# Minibinder design against a Ferrovibrio winged helix-turn-helix transcriptional regulator

Target sequence: MTGPRTRRIATVRQFNRFYTHCIGLLDESLSQGSFSLTEIRVLFELADEEVVTATALNRRLGLDLGYLSRILHRFERSGFLQREIGRQDRRELQLRLTPAGRAAIAPLDQAASAEVARWLRPLGEQKQRELLAAMQAIMHLLGEAEG

Starting binder: MSDEDLKDLISGLMAEQGESAREVRRRYRSGELTADEARAAVARLPPEEVAQATRFFIVHMLPPR

Modelled complex:
């Protein structure tokens, strides 16, 4: 009942419960403004790189193409998004967030960073380094296993 | 709410939320609920749990800047 494999499974399940609890302790409400969650996701993906092609954006988002197209057109008309000068082919449409677009997600991004910072704050510098090293090891090991 | 919003919201539902939220997530992921049924189930969740799921998704599931 308590062999090495059983203990390893129990440890992983214990870690999952502990970690899910830790990262789920979030502060009060975050204002979404008038954006849907999908629109926020599109804005964050656009902000991830300075210039994004529509093809690369959709590959990462996995959205219905018509829906994504309507979101992008709305953002362009609203002043959040602009085309990169040079190419205007639909498949090679190059997109950049405007300053207004970046300002629209800044409060959300700041709140997300603040949650993580609050989680880290009780740890001294050395413990933060140890935590990050452990997280990197987990990502490395589990990333290989997904292959 | 779009099907895409529903998927993202349900991805933000975590074990720390109430029993009803966890059950909605489980049933949606298993295919037990259609999108319309899941949408209705989400509408019956406490608004604060829905807001928390949205915040969880934004904080932890979007790419960092």
């Amino acid at each position: 009942m308590t062999g090495p494999r059983t203990r390893r499974i129990a440890t992983v399940r214990q870690f999952n419960r502990f970690y899910t609890h830790c990262i789920g302790l979030l502060d009060e409400s975050l204002s979404q403004g008038s954006f849907s969650l999908t629109e926020i996701r599109v804005l964050f993906e656009l902000a991830d790189e300075e210039v994004v092609t529509a093809t690369a954006l959709n590959r990462r988002l996995g959205l219905d193409l018509g829906y994504l197209s309507r979101i992008l057109h709305r953002f362009e008309r609203s002043g959040f998004l602009q085309r990169e000068i040079g190419r205007q082919d639909r498949r090679e449409l190059q997109l950049r967030l405007t300053p207004a677009g970046r300002a629209a997600i800044a409060p959300l991004d700041q709140a997300a960073s603040a949650e993580v910072a609050r989680w880290l704050r009780p740890l001294g510098e050395q413990k933060q380094r140890e935590l990050l090293a452990a997280m990197q090891a987990i990502m490395h090991l589990l990333g290989e296993a997904e292959g | 709410m779009s099907d895409e919003d529903l998927k993202d919201l349900i991805s933000g539902l975590m074990a720390e939320q109430g029993e009803s939220a966890r059950e909605v997530r489980r049933r949606y992921r298993s295919g037990e609920l259609t999108a319309d049924e899941a949408r209705a189930a989400v509408a019956r969740l406490p608004p604060e749990e829905v807001a928390q799921a949205t915040r969880f998704f934004i904080v932890h599931m979007l790419p960092p800047r």

All structures here are computed rather than measured, as is every judgement that an edit strengthens, weakens or maintains binding.

1. The first candidate combines D5Y and D8H in the binder's helix 1, E16D in a loop and R55K in helix 4. The starting binder has no reliable placement on the target, so the old contacts are unknown. The candidate is a poorer predicted binder. It cannot be placed either, leaving the decline unexplained.

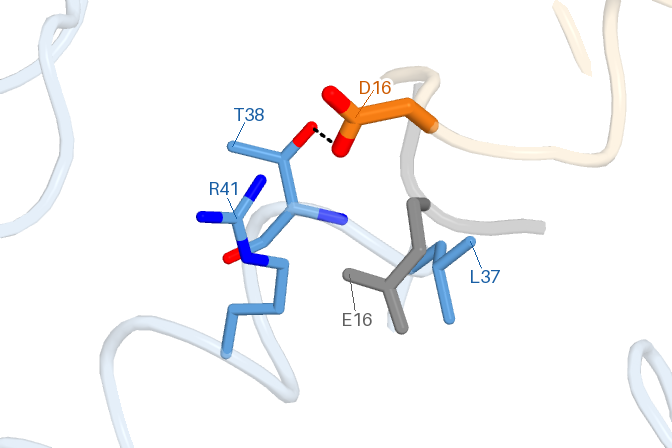
E16D near target L37, T38 and R41, with the old binder overlaid on the new pose; the old side chain is gray, the new one orange and target residues blue. These views use one predicted model apiece and draw its polar contacts as dashes; some don't hold up in repeat predictions, and the text doesn't count them.

2. E16T shortens and neutralizes the same loop residue, while I58R puts a charge in helix 4; neither old residue has known partners. By the model, binding becomes less likely. No dependable pose emerges, and the starting binder remains the parent sequence.

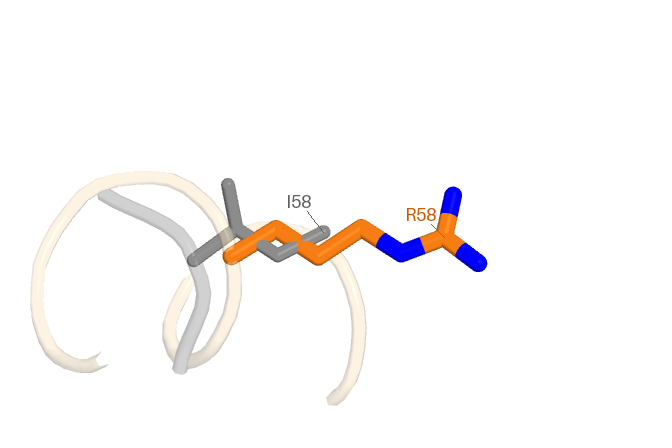
I58R, with the old binder overlaid on the new pose and no target residue near enough to draw.

3. L62E swaps a leucine in the binder's C-terminal loop, its contacts unknown, for an acid. The result is a poorer predicted binder. Losing a nonpolar side chain may matter, but the pose is too uncertain to tell.

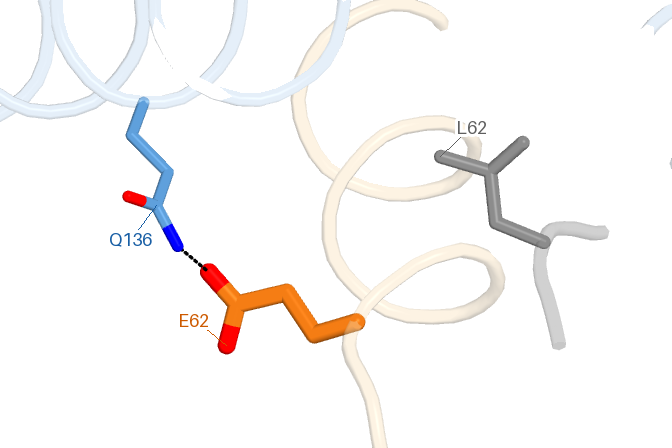
L62E and target Q136, with the old binder overlaid on the new pose.

4. S2L replaces a small polar residue near the binder's N-terminus, also without assignable contacts. The model finds this candidate less likely to bind and offers no settled pose to explain why.

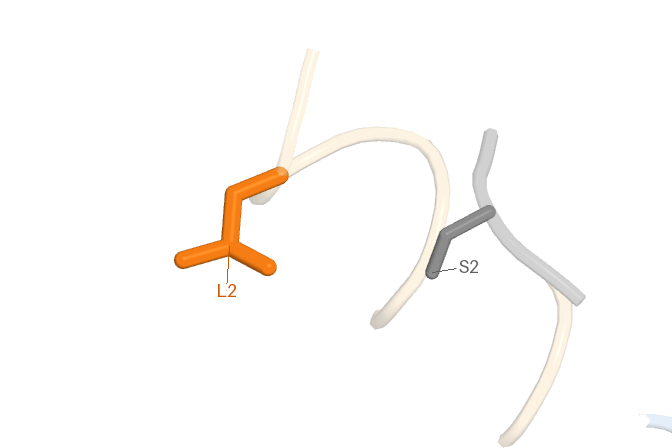
S2L, with the old binder overlaid on the new pose and no target residue within drawing range.

5. E16D returns alongside R55P in helix 4, the old partners still unknown. This is again a poorer predicted binder, and the parent sequence stands. Proline may disrupt the helix, though the edits are not separated and placement stays uncertain.

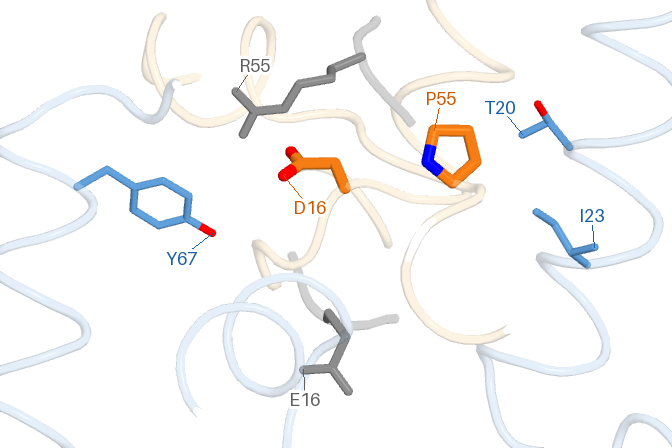
R55P and E16D with target T20, I23 and Y67, the old binder overlaid on the new pose.

6. K7R and D8L alter neighbours in helix 1 that have no established contacts. The modelled interface improves greatly, and both edits enter the parent sequence. The binder now has a defined pose, with L8 against target L37, T38 and R41, and R7 near the like charge of target R41. Leucine probably suits the nonpolar parts of this patch better than aspartate, but neither edit is tested alone.

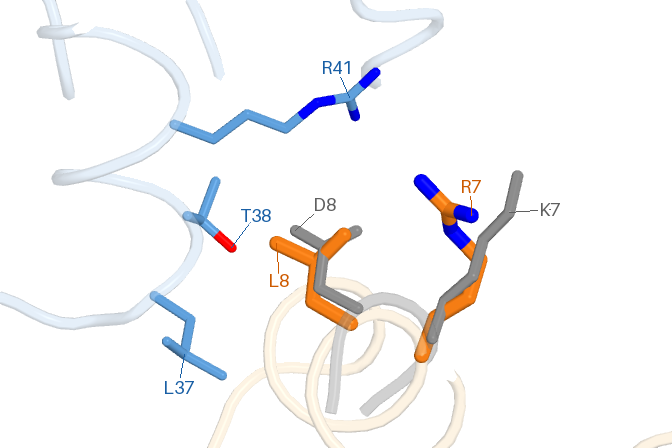
D8L and K7R with target L37, T38 and R41.

7. R7I removes the positive charge near target R41, and R55D reverses the charge of a residue resting on target E28 and L30. The candidate is a far poorer predicted binder. It loses its defined pose, perhaps because aspartate repels target E28, although R7I could also contribute.

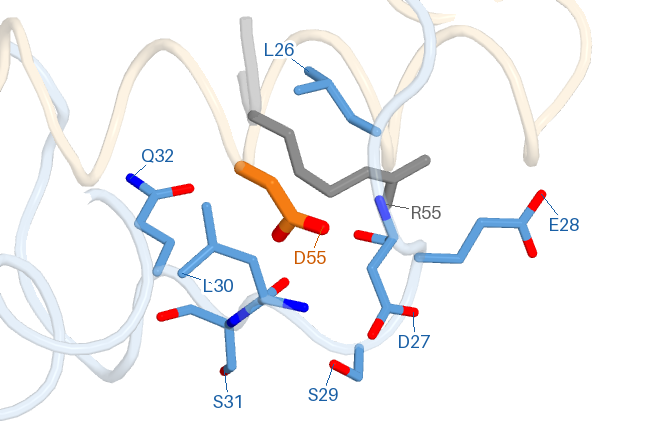
R55D near target D27, E28 and L30, with the candidate overlaid on the earlier pose.

8. E16Y changes a loop residue touching target H21; R65K changes the binder's last residue, which lies against target D109 and near the positive R102. Predicted binding is about the same, and neither edit is kept. Y16 touches target H21 and G24. K65 forms a salt bridge with target D48, meets F44, A47, I105 and D109, and hydrogen-bonds to D109 through its own backbone. Binder L9 loses target L37, which may offset these additions.

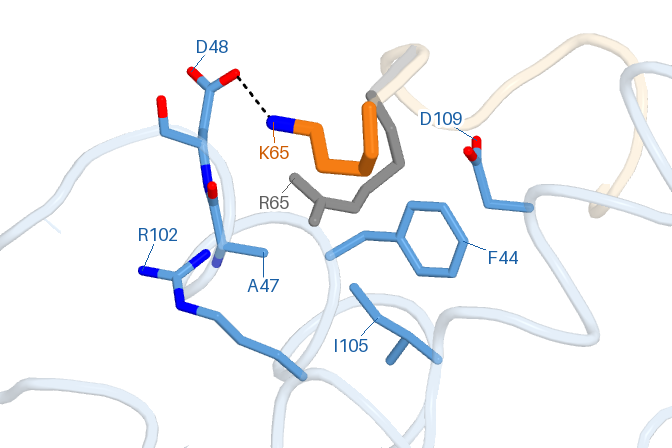
R65K among target F44, A47, D48, R102, I105 and D109.

9. E16S trims the loop glutamate that touches target H21. The model rates binding as more likely, and the edit is carried forward. Serine makes no steady target contact, while binder S2 and M14 stop packing against target Y67 and T20, respectively. The contacts do not explain the gain.

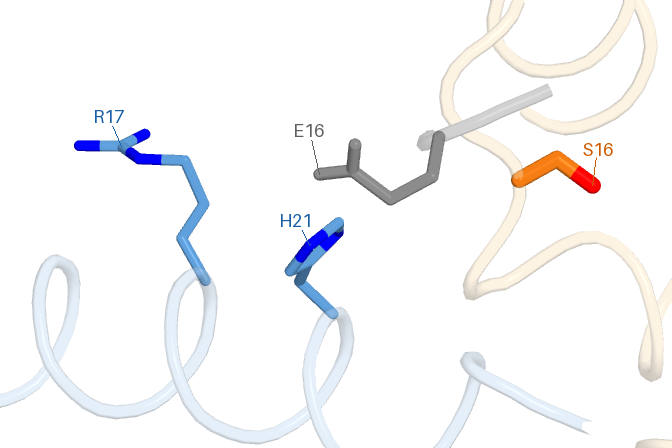
E16S with target R17 and H21.

10. Q52S and V59K both fall in helix 4, where Q52 hydrogen-bonds to the backbone of target G24 and V59 sits against target L26, A112 and E115. Binding becomes far less likely by the model, and no reliable pose remains. Serine may be too short for the hydrogen bond, and lysine may fit the partly nonpolar site badly despite the nearby glutamate.

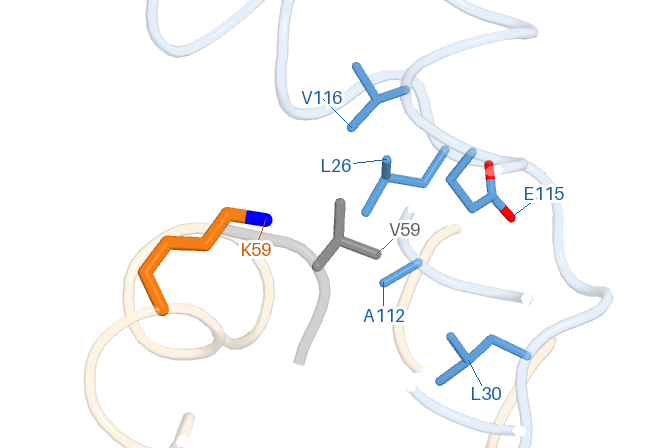
V59K near target L26, A112 and E115, with the candidate overlaid on the earlier pose.

11. L8Y enlarges the residue on target L37, T38 and R41, and R55S shortens the one on target E28 and L30. The modelled interface deteriorates sharply. Y8 keeps those neighbours and hydrogen-bonds to target R41; S55 touches target L26 and L30 and bonds to the D27 backbone. Among other shifts, binder E4 loses its salt bridge with target R41, and binder L9 leaves target L37. These losses may outweigh the new bonds, but neither edit can be blamed alone.

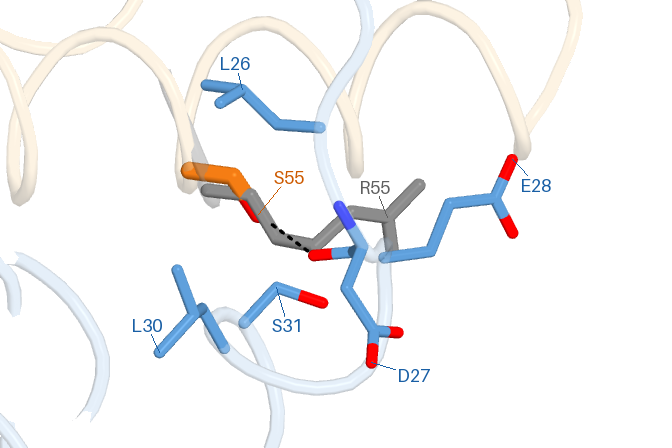
R55S with target L26, D27, E28, L30 and S31.

12. R7I, at the arginine near target R41, is paired with L62P, at a loop leucine lying on target R41 and F44. This gives a much poorer predicted binder with no trustworthy pose. Proline may distort the loop, but R7I also appears in candidate 7 and may carry its own cost.

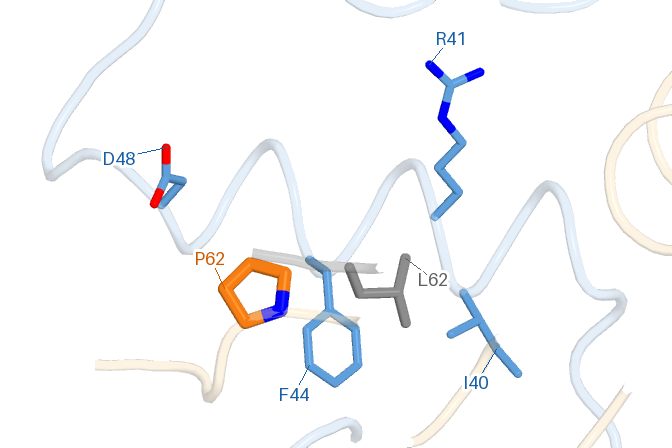
L62P near target I40, R41, F44 and D48, with the candidate overlaid on the earlier pose.

13. T54R and R55S effectively move an arginine one step along helix 4. Beforehand, T54 touches target Q32, and R55 touches target E28 and L30. Predicted binding holds roughly steady, so the parent sequence stays. R54 meets target S31 and L37 and hydrogen-bonds to the S31 and F35 backbones; S55 touches target L26 and also bonds to the S31 backbone. Binder P63, however, leaves target F44, E45 and D48, possibly cancelling the gains.

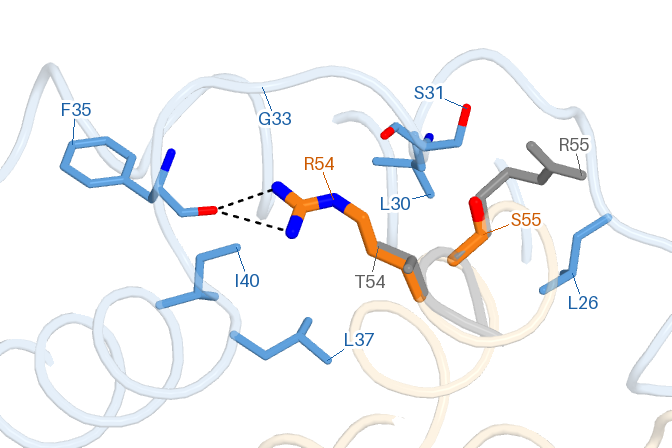
T54R and R55S with target L26, L30, S31, F35 and L37.

14. This candidate combines S2P, E4D, L8Y and T54R. In the parent sequence, S2 hydrogen-bonds to target Y67, and E4 touches target T38 and L63 and forms a salt bridge with R41. Binder L8 covers target L37, T38 and R41, while T54 meets target Q32. The modelled interface improves, and all four edits are kept. P2 rests on target Y67; D4 touches target L63 and Y67 and bonds to the D64 backbone. Y8 adds target L63 to the leucine's partners, R54 lies on target L37, and binder D5 gains hydrogen bonds to target S36 and Y67. A closer fit around the binder's N-terminus may be responsible, though no edit is isolated. Compared with candidate 11, this suggests that the effect of L8Y depends on its accompanying edits.

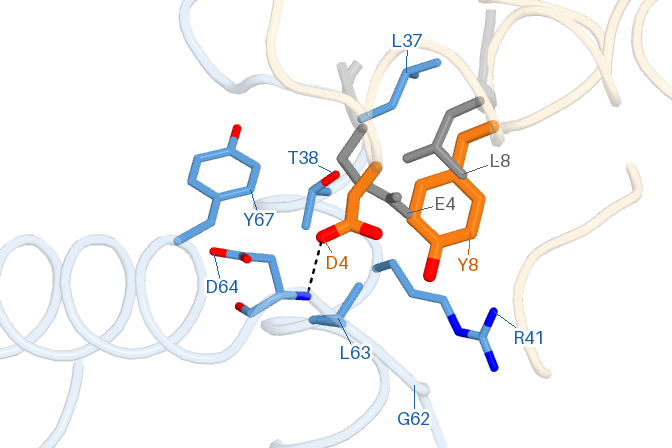
E4D and L8Y with target L37, T38, R41, L63, D64 and Y67.

15. L62Q and P64A alter the C-terminal loop, where L62 contacts target I40, R41 and F44, and P64 only grazes target D48. The candidate is a better predicted binder and becomes the parent sequence. Q62 retains only target F44, and A64 still just brushes target D48. Binder F57 and P63 gain target R41 and E45, respectively, while binder F56 and R65 lose target L26 and F44. A more polar, flexible loop may settle better beside these charged residues, but the contacts give no clear explanation.

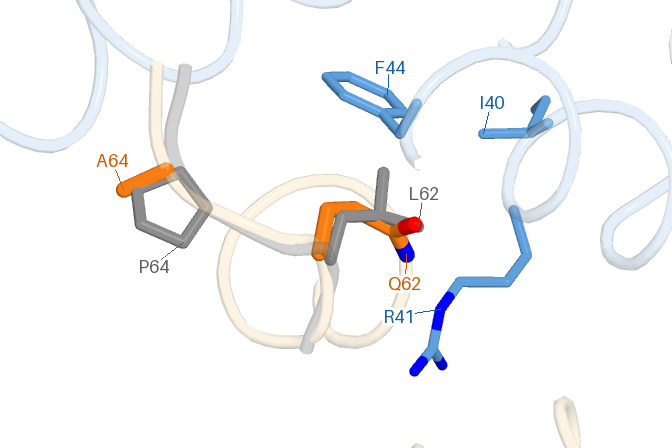
L62Q and P64A with target I40, R41 and F44.

16. R7M neutralizes a helix 1 residue that now only skims target L61, G62 and L63. The modelled interface deteriorates. Methionine finds no steady partner, and binder I58 loses target L30. Arginine may help position the binder indirectly, since its own slight contacts hardly explain the decline.

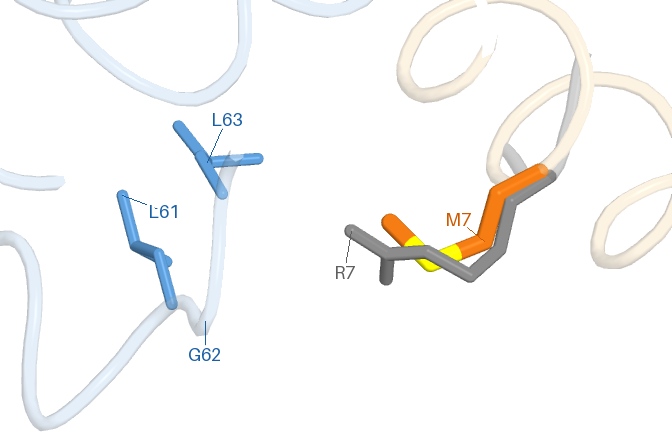
R7M with target L61, G62 and L63.

17. R7M, at the same lightly engaged position, is combined with R22Q, which removes a helix 2 charge near target R17. By the model, this candidate is far less likely to bind. M7 grazes target L61 and L63, and Q22 has no stable contact. Binder R55 gains target L26, while I58 again loses target L30. The steeper decline than with R7M alone suggests that R22 is useful despite the like charge nearby, perhaps in supporting the binder's fold.

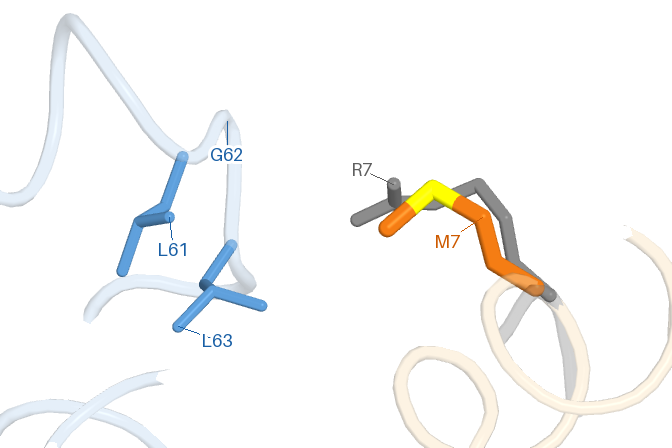
R7M in this candidate, beside target L61, G62 and L63.

The best design is candidate 15, a far better predicted binder than the start, with a confidently modelled interface. It carries S2P, E4D, K7R, D8Y, E16S, T54R, L62Q and P64A.

Final sequence: MPDDDLRYLISGLMASQGESAREVRRRYRSGELTADEARAAVARLPPEEVAQARRFFIVHMQPAR

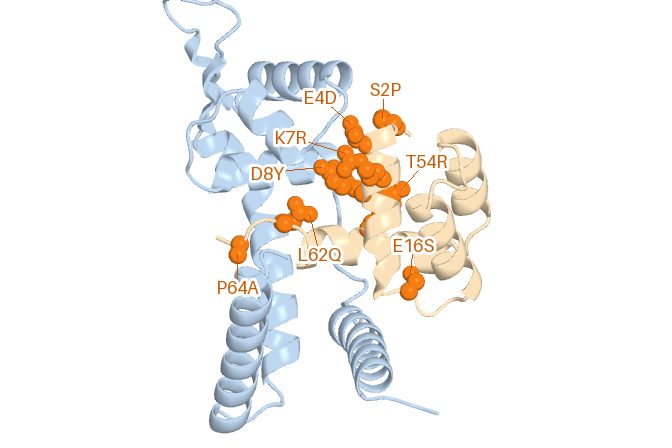
The final complex, with the target pale blue, the binder pale orange and side chains that differ from the start as orange spheres.

The predictions favor a binder that engages this target through helices 1 and 4 and the C-terminal loop. In helix 1, they favor a bulky, uncharged residue at position 8 against target L37, T38 and R41, with short hydrogen-bonding acids at positions 4 and 5 near target Y67. Helix 4 supplies the main nonpolar surface: F56 on target I23 and G24, F57 on target L37 and R41, I58 among target L30, L37, I40 and L108, and V59 on target L26 and A112. Binder Q52 and H60 add hydrogen bonds to the target backbone, while Q62 and P63 cover target F44. Several of these roles rest on the modelled structure alone.

The predictions also favor serine over glutamate at binder position 16, and keeping arginine at 7 and 22. They disfavor an acid or proline at 55, lysine at 59, serine at 52 and proline at 62, although each of these is seen only alongside another edit.